The binder covers a patch of loops and short helical stretches on a STAS/SEC14 domain-containing protein, where exposed aromatic and aliphatic side chains lie among acidic residues and open backbone. Every structure and outcome here is computed, and none rests on a binding measurement.

Target sequence: MKISTTQKRLEELSEIKYEVHIGKSSEVNYLEIMVLKFMGVYGFGSTGNSDAIFMRAIGEAVLEAWEPGALIIDLSELSYEWGDQLEYVFGMGSYKYRDMPFPIALIVGDKSEEAIRTLLVGIKSTKGLNEIGWVFKEISDAWNYIETKLKEYDSQKLL

The starting design, a 75-residue minibinder: NVIIFTPAEQDALRPYAQELNEIEKGGQIEAFLDALIAGDKDRARDIVREHLGDYLSDDDIDAMVDELADFYANQ

Computed backbone of the complex, before any changes:
Amino acid sequence: MKISTTQKRLEELSEIKYEVHIGKSSEVNYLEIMVLKFMGVYGFGSTGNSDAIFMRAIGEAVLEAWEPGALIIDLSELSYEWGDQLEYVFGMGSYKYRDMPFPIALIVGDKSEEAIRTLLVGIKSTKGLNEIGWVFKEISDAWNYIETKLKEYDSQKLL
Amino acid sequence: NVIIFTPAEQDALRPYAQELNEIEKGGQIEAFLDALIAGDKDRARDIVREHLGDYLSDDDIDAMVDELADFYANQ
């Protein structure tokens, strides 16, 4: 029997870069908040499918490694025009945290905000970015949203 | 199914990026592009109307399809 293998690296899927930053929640001081930042260019249409696979795989791995109580996905330095698989990325952690509240916020930048808005609410919708509830343009607003959610869940004894 | 776009295709398609995203979410992006490449404007218009008919006028649909079909005819 001949066994043939080829070495693979996750970075073959995408040139998108990522950074993980972790801070402590001030409202629920035994929990940590992860900021997962992606930087670069999301591929045009289905060219971006490999980027979505990479981003989701990285997300699941870092959530497993550090197990934060909440997540901010920071796309402020990601260029995104279209491709429906980006929405798949937003599902990261759904299985791991299926039995507990796990608040997620999204940060968008100037090169992605309208495209992400229409991805989330549809091209026909007049619903603004600020009406989506979990999507922001600034890290401070996303962080405050997350702290509010964590405080609410803690007061309800759900954590 | 990954569709690789040339720089020229990206430039031609970019004005319609969000319309293309709606067609893709509806599962017909490959069929739409195939129709454009084949010059089948009737099929291309039918696909756009199915996903975007409540958003685009018939004139807007015609303009989009004519422009993109002409681009592919000159590739």

The patch comprises target Phe44 to Asn49, Tyr80 to Asp84, and Ala115 to Lys124. All mutations are in the binder. Each mutant is built on and compared with the reference, the best design up to that point.

The first mutant, p.Gln18Asn, shortens a helix 2 residue that rests against target Thr118 and Ile123. According to the prediction, it makes the binder worse at holding the target. No reliable bound arrangement emerges, so the idea that the shorter amide lacks reach is only an inference.

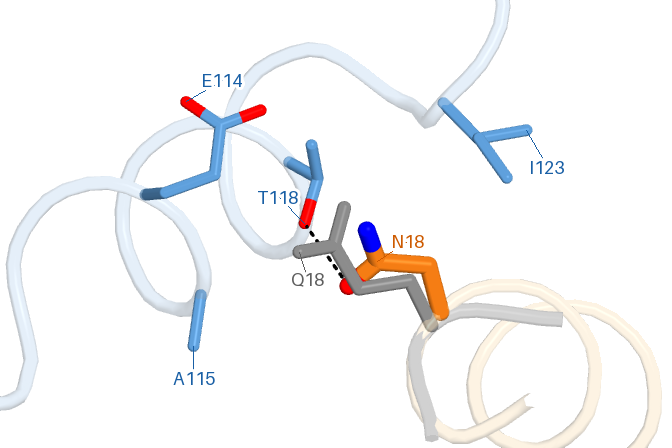
Binder p.Gln18Asn near target Thr118 and Ile123, with the old side chain gray, the new one orange and target residues blue. Dashes in these pictures mark polar contacts in a single prediction; a bond that most other predictions lack is treated as absent in the text.

The mutation p.Tyr55Arg replaces a loop aromatic lying against target Ile123 and Lys124. The bottom line is poorer predicted binding. The model cannot place this mutant with confidence. A ring plausibly suits the nonpolar parts of those side chains better than a positive charge beside a lysine does.

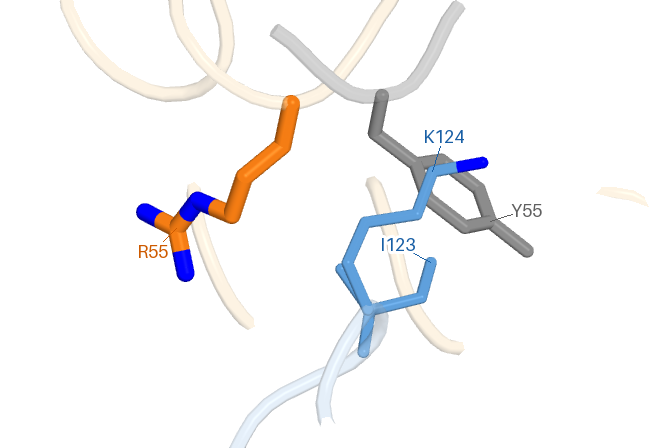
Binder p.Tyr55Arg with target Ile123 and Lys124.

Near the N-terminus, p.Val2Ala trims a loop residue that only grazes target Ser46 and Thr47. What follows is a predicted enhancement of binding, and the mutant becomes the reference. Alanine is just as peripheral, while binder Gln18 gains a hydrogen bond to the backbone of target Glu81. The local contacts do not explain the gain.

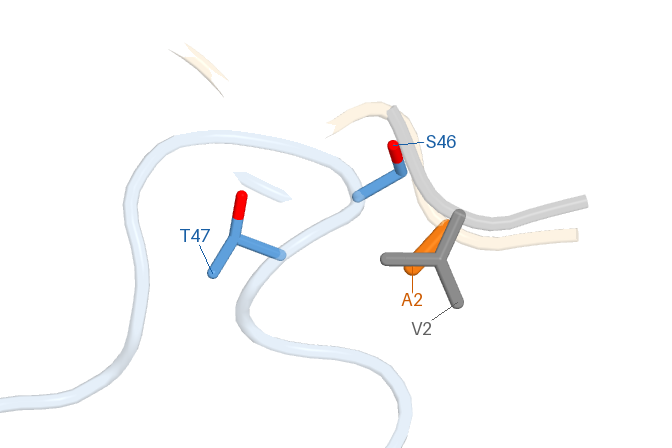
Binder p.Val2Ala with target Ser46 and Thr47.

In the same loop, p.Phe5Tyr adds a hydroxyl to a ring that sits against target Phe44 and Trp82. Carrying it, the binder is predicted to bind far worse than the reference. The ring keeps its partners, but binder Gln18 loses its hydrogen bonds to target Glu81 and Thr118, and binder Glu24 its bond to the target Asp84 backbone. The cost may come from a shift of helix 2.

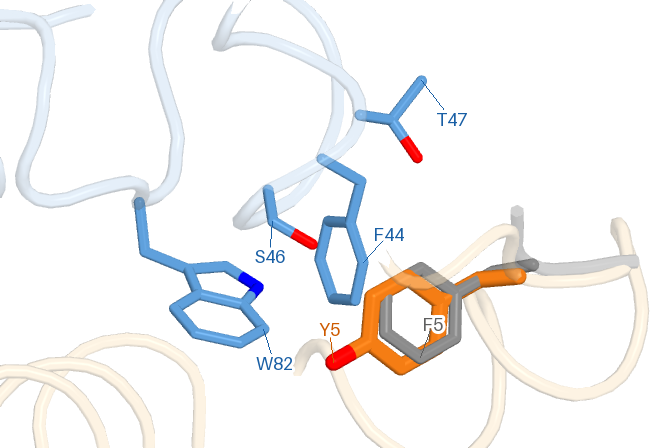
Binder p.Phe5Tyr with target Phe44, Thr47 and Trp82.

The mutation p.Asn21Gln lengthens a helix 2 amide that touches target Trp82 and hydrogen-bonds to the backbone of Gly83 and Asp84. The prediction has the binder holding the target better, and Gln21 is carried forward. It keeps the Trp82 contact and the Gly83 bond, and now lies against Asp84 instead of bonding to it. The extra methylene probably lets it fit this loop more snugly.

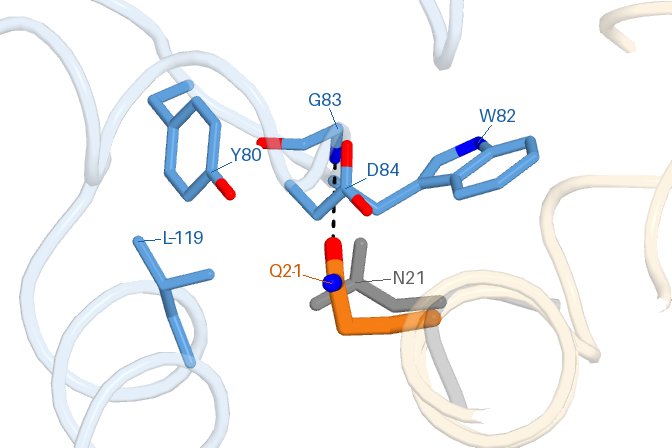
Binder p.Asn21Gln with target Trp82, Gly83 and Asp84.

The mutant p.Glu19Leu + p.Glu24Tyr removes two acids from helix 2. Glu19 touches target Ile123, while Glu24 contacts target Trp82 and Asp84 and bonds to the latter's backbone, despite their like charges. The upshot is much poorer predicted binding. Leu19 still meets Ile123, and Tyr24 spreads over Trp82, Gly83 and Asp84 without the hydrogen bond. Neither mutation can be blamed separately.

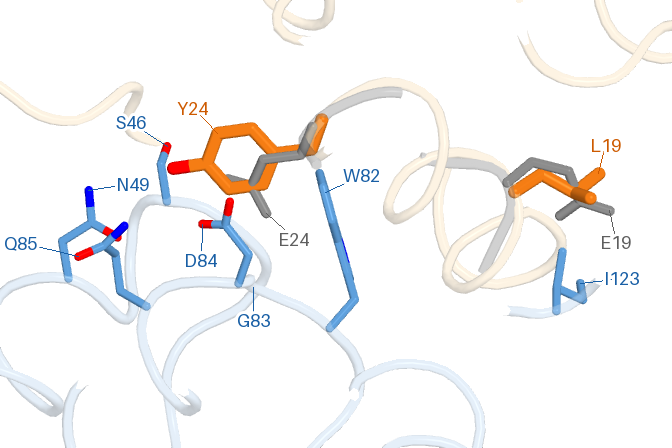
Binder p.Glu19Leu + p.Glu24Tyr with target Trp82, Gly83, Asp84 and Ile123.

With p.Glu22Trp, a large ring replaces a helix 2 acid that leans on target Ile123. The computed consequence is impaired binding. Tryptophan reaches Gly122 as well as Ile123, so the extra contact brings no benefit, perhaps because this edge of the site cannot bury an indole.

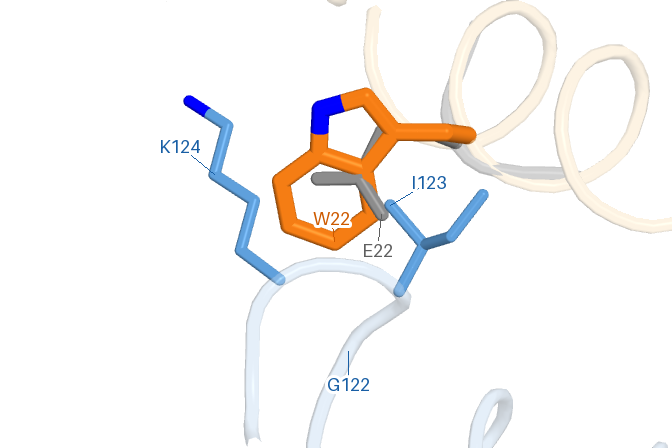
Binder p.Glu22Trp with target Gly122 and Ile123.

In helix 1, p.Arg14Lys alters a residue that lies along target Glu81 and forms a salt bridge with it. This mutant is expected to bind far worse than the reference. Lysine keeps the bridge and touches target Phe44, but no longer nestles against Glu81. Binder Leu13 also leaves Phe44, and binder Gln21 leaves target Asp84. Charge alone seems insufficient without arginine's reach and flat guanidinium group.

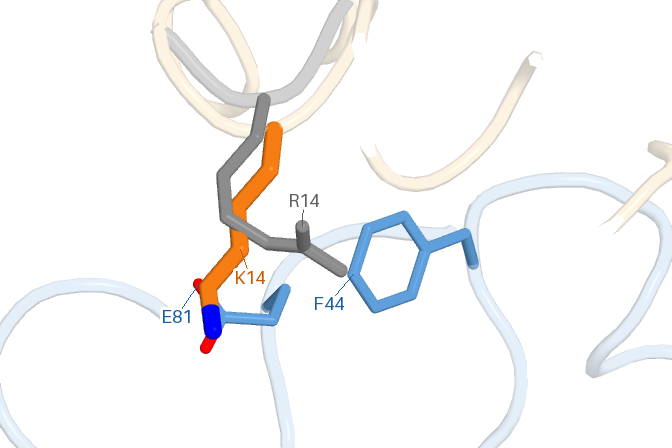
Binder p.Arg14Lys with target Phe44 and Glu81.

The mutant p.Gln10Arg + p.Lys25Arg changes helix 1 Gln10, which touches target Phe44, and helix 2 Lys25, which pairs with target Glu87 and bonds to the Leu119 backbone. According to the prediction, the binder becomes much worse at holding the target. The Phe44 and Leu119 contacts survive, but the Glu87 salt bridge goes, as does binder Gln21's contact with target Asp84. These losses may contribute, though the two mutations are not separated.

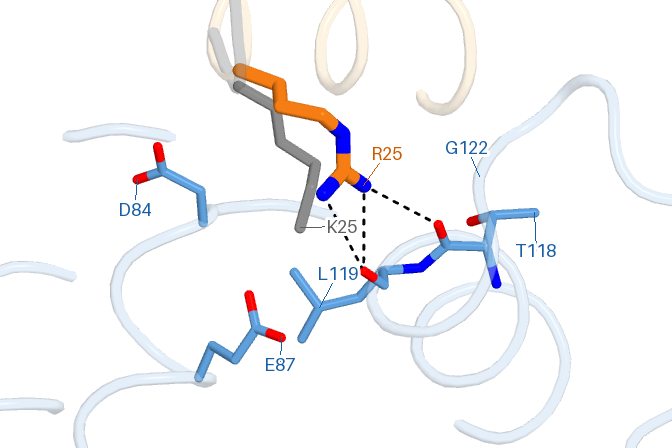
Binder p.Lys25Arg with target Asp84, Glu87 and Leu119.

The mutation p.Gln21Glu puts a charge on the amide position that contacts target Trp82 and Asp84 and bonds to the Gly83 backbone. The net result is poorer predicted binding. Glutamate bonds to the backbone of both Gly83 and Asp84, but brings its carboxylate close to that of Asp84. Repulsion probably outweighs the added bonding.

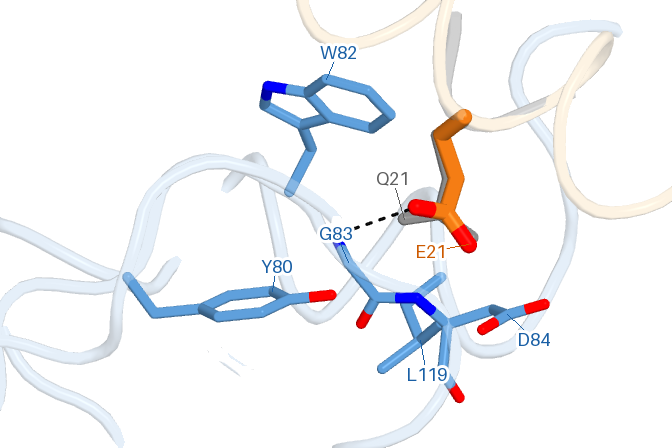
Binder p.Gln21Glu with target Trp82, Gly83 and Asp84.

The mutation p.Glu24Lys reverses the charge of the residue that touches target Trp82 and bonds to the backbone of the acidic Asp84. What follows in the model is a severe impairment of binding. No dependable pose is found, which leaves the cause open. Offering Asp84 an opposite charge here is evidently not enough.

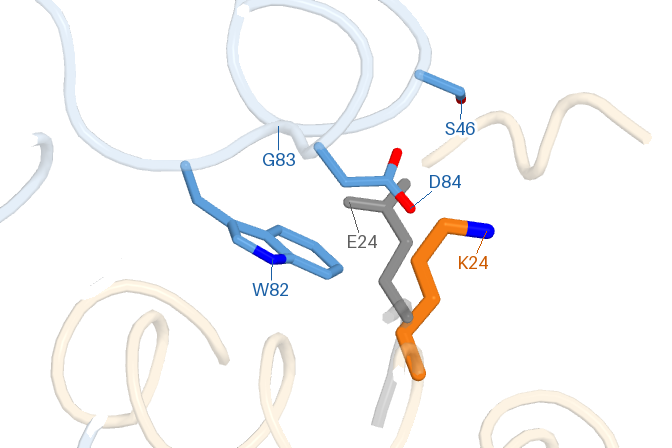
Binder p.Glu24Lys with target Trp82, Gly83 and Asp84.

The mutant p.Ile3Thr + p.Glu24Pro changes the same glutamate along with loop residue Ile3, whose backbone bonds to target Ser46 and Thr47. Carrying both, the binder is predicted to bind far worse than the reference. Thr3 keeps only the Ser46 bond, Pro24 makes no lasting target contact, and binder Ala17, Gln21 and Lys25 switch partners. Proline may distort helix 2, although its share of the loss is unknown.

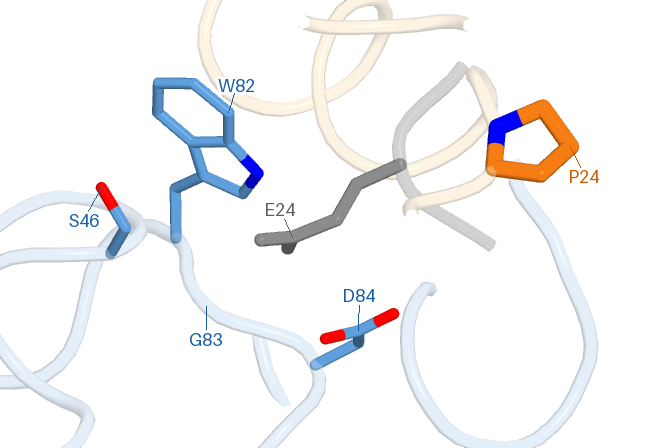
Binder p.Glu24Pro with target Trp82, Gly83 and Asp84.

The mutation p.Arg14Ile swaps the salt-bridge partner of target Glu81 for a branched hydrocarbon. The prediction makes the binder much worse at holding the target, with no trustworthy placement. Isoleucine offers neither charge nor length, which fits the inference from lysine that this position needs both arginine's charge and its shape.

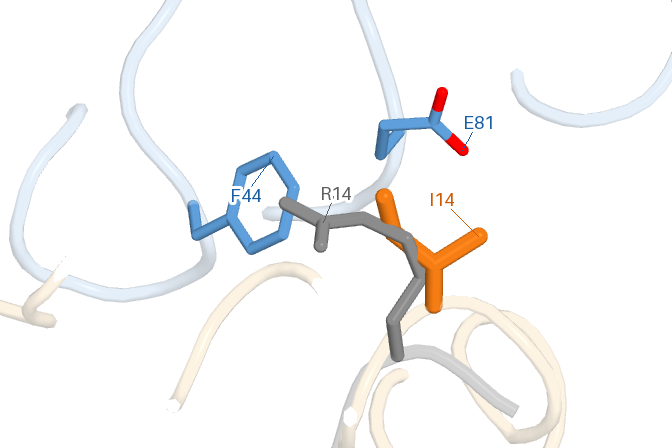
Binder p.Arg14Ile with target Phe44 and Glu81.

The mutation p.Phe5Tyr returns, now alongside Gln21, with the original ring still against target Phe44 and Trp82. The bottom line is improved predicted binding, and this mutant becomes the reference. Tyr5 keeps both aromatic partners, and its backbone bonds to target Thr47 as binder Ile3 gives up a bond there. Binder Glu24 loses its bond to target Asp84, and binder Ile29 leaves Trp82. The backgrounds of the two Tyr5 mutants differ only at position 21, suggesting that tyrosine's value depends on how helix 2 sits.

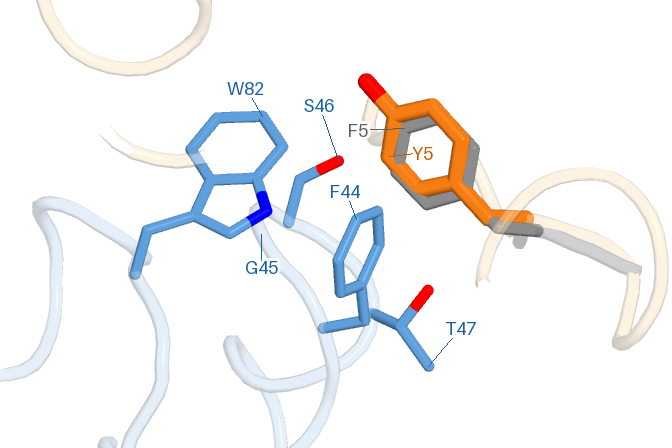
Binder p.Phe5Tyr with target Phe44, Thr47 and Trp82.

The mutation p.Gln18Asn also recurs, with Gln18 now touching target Ile123 and bonding to Thr118 and the Glu81 backbone. The predicted effect is a large impairment of binding. Asparagine touches Thr118 and Ile123 but forms neither bond, so it is probably too short to link these parts of the target.

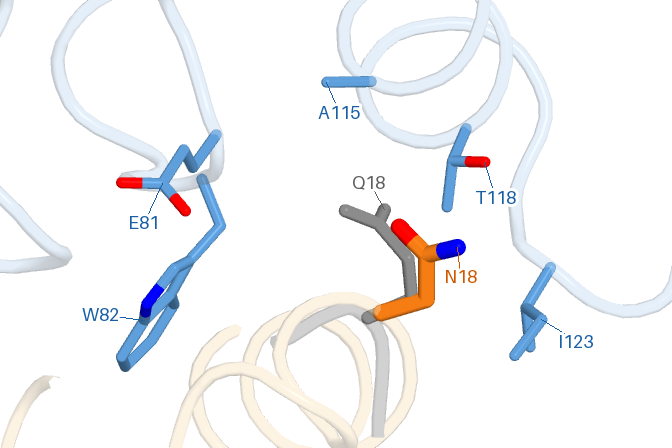
Binder p.Gln18Asn with target Glu81, Thr118 and Ile123.

With p.Glu24Met, a neutral, flexible chain replaces the acid that now rests on target Trp82 close to the charge of Asp84. The binder is computed to bind far worse than the reference. Methionine touches target Gly45, Ser46, Trp82, Gly83 and Asp84, while binder Tyr5 loses its bond to target Thr47 and binder Ile3 regains one. Every mutant lacking Glu24 has fared badly, a preference the contacts do not explain.

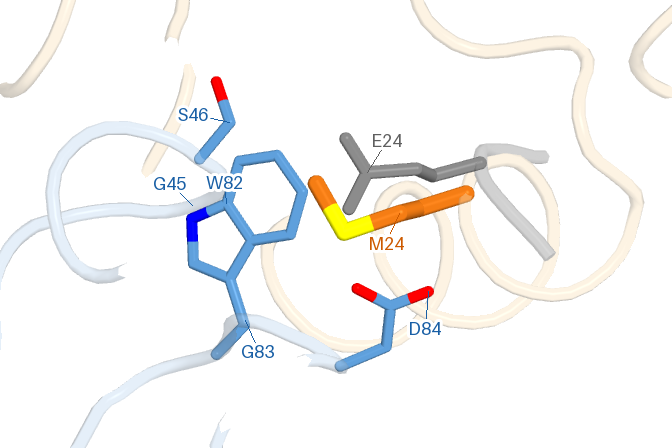
Binder p.Glu24Met with target Gly45, Ser46, Trp82, Gly83 and Asp84.

The mutant p.Gln18Gly + p.Leu52Phe removes the side chain linking target Glu81, Thr118 and Ile123, and enlarges a helix 4 residue that just brushes Ile123. According to the prediction, the binder is about as good at holding the target as before, and the reference stands. Gly18 makes little contact, while Phe52 settles against Ile123 and Lys124 as binder Glu22, Asp54 and Tyr55 lose contacts there. The ring may offset the missing glutamine, but neither mutation is tested alone.

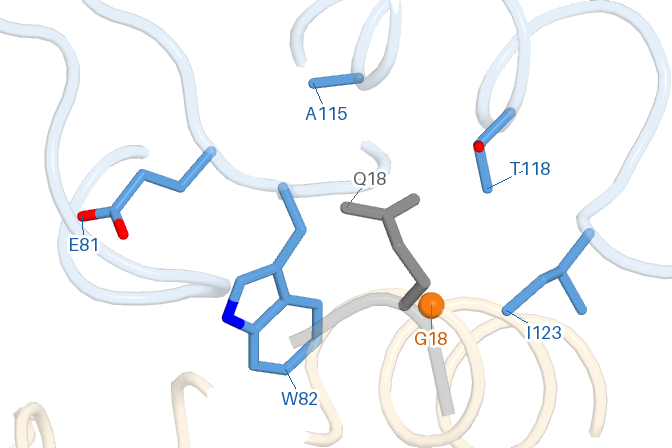
Binder p.Gln18Gly with target Glu81, Thr118 and Ile123.

The mutant p.Glu19Arg + p.His51Tyr changes Glu19, which touches target Ile123, and helix 4 His51, whose backbone bonds to target Lys124. The upshot is improved predicted binding, and both mutations are carried forward. Arg19 only skims Ile123, and Tyr51 keeps the backbone bond. One less acid may suit an acidic target, but the contacts neither explain the gain nor assign it to either mutation.

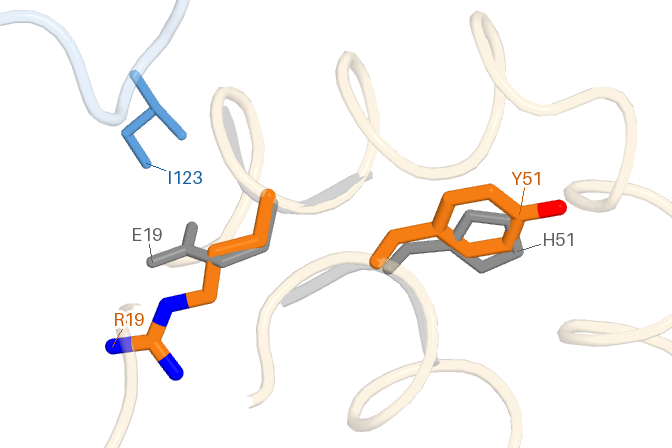
Binder p.Glu19Arg + p.His51Tyr with target Ile123.

The mutation p.Ile3Leu moves the branch point of a loop residue whose backbone bonds to target Ser46 and Thr47. What follows is a predicted impairment of binding. Both bonds remain, so the contacts give no reason, though isoleucine's β-branching may help keep this segment extended.

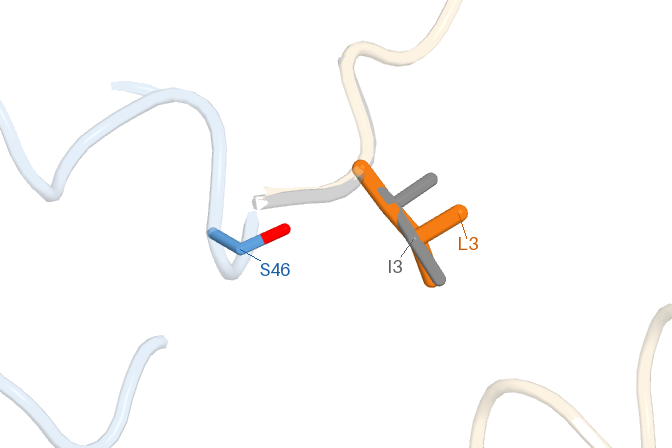
Binder p.Ile3Leu with target Ser46.

The best design overall is therefore p.Val2Ala + p.Phe5Tyr + p.Glu19Arg + p.Asn21Gln + p.His51Tyr. It has a confidently modelled interface and is predicted to bind far better than the start.

Final sequence: NAIIYTPAEQDALRPYAQRLQEIEKGGQIEAFLDALIAGDKDRARDIVREYLGDYLSDDDIDAMVDELADFYANQ

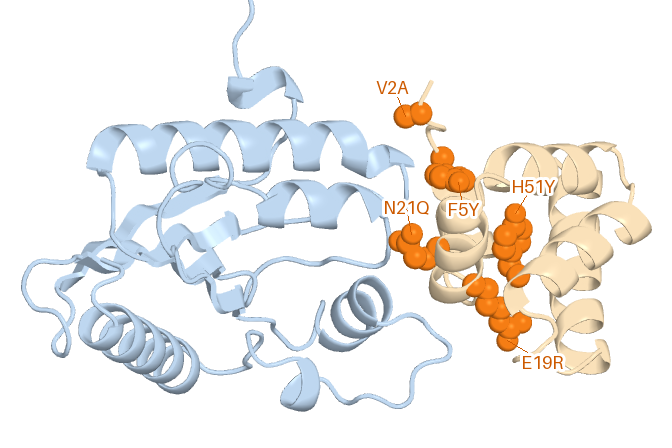
The whole final complex, with the target pale blue, the binder pale orange and side chains that differ from the start as orange spheres.

The predictions favor a binder that covers target Phe44 and Trp82 with an aromatic at position 5, supported by Gln10, Leu13, Ala17 and Leu20. Tyrosine is preferred there with Gln21, and phenylalanine with Asn21. Binder Ile3 holds its backbone against target Ser46 and Thr47, and a small residue suits position 2.

The polar positions are exacting. The models favor arginine at 14 for target Glu81, glutamine over asparagine at 18 to span Glu81 and Thr118, and neutral glutamine at 21 for the Gly83 and Asp84 backbone. They also favor glutamate at 24, despite its acidic neighbor. Around target Leu119, Ile123 and Lys124, the best design retains Glu22, Lys25, Asp54 and Tyr55, with Arg19 and Tyr51 supported only as a pair.

The predictions argue against an acid at 21, tryptophan at 22, arginine at 55, and replacing Arg14 or Glu24. Even conservative swaps can cost predicted binding on this surface, and a side chain that touches more of the target is not necessarily a better one.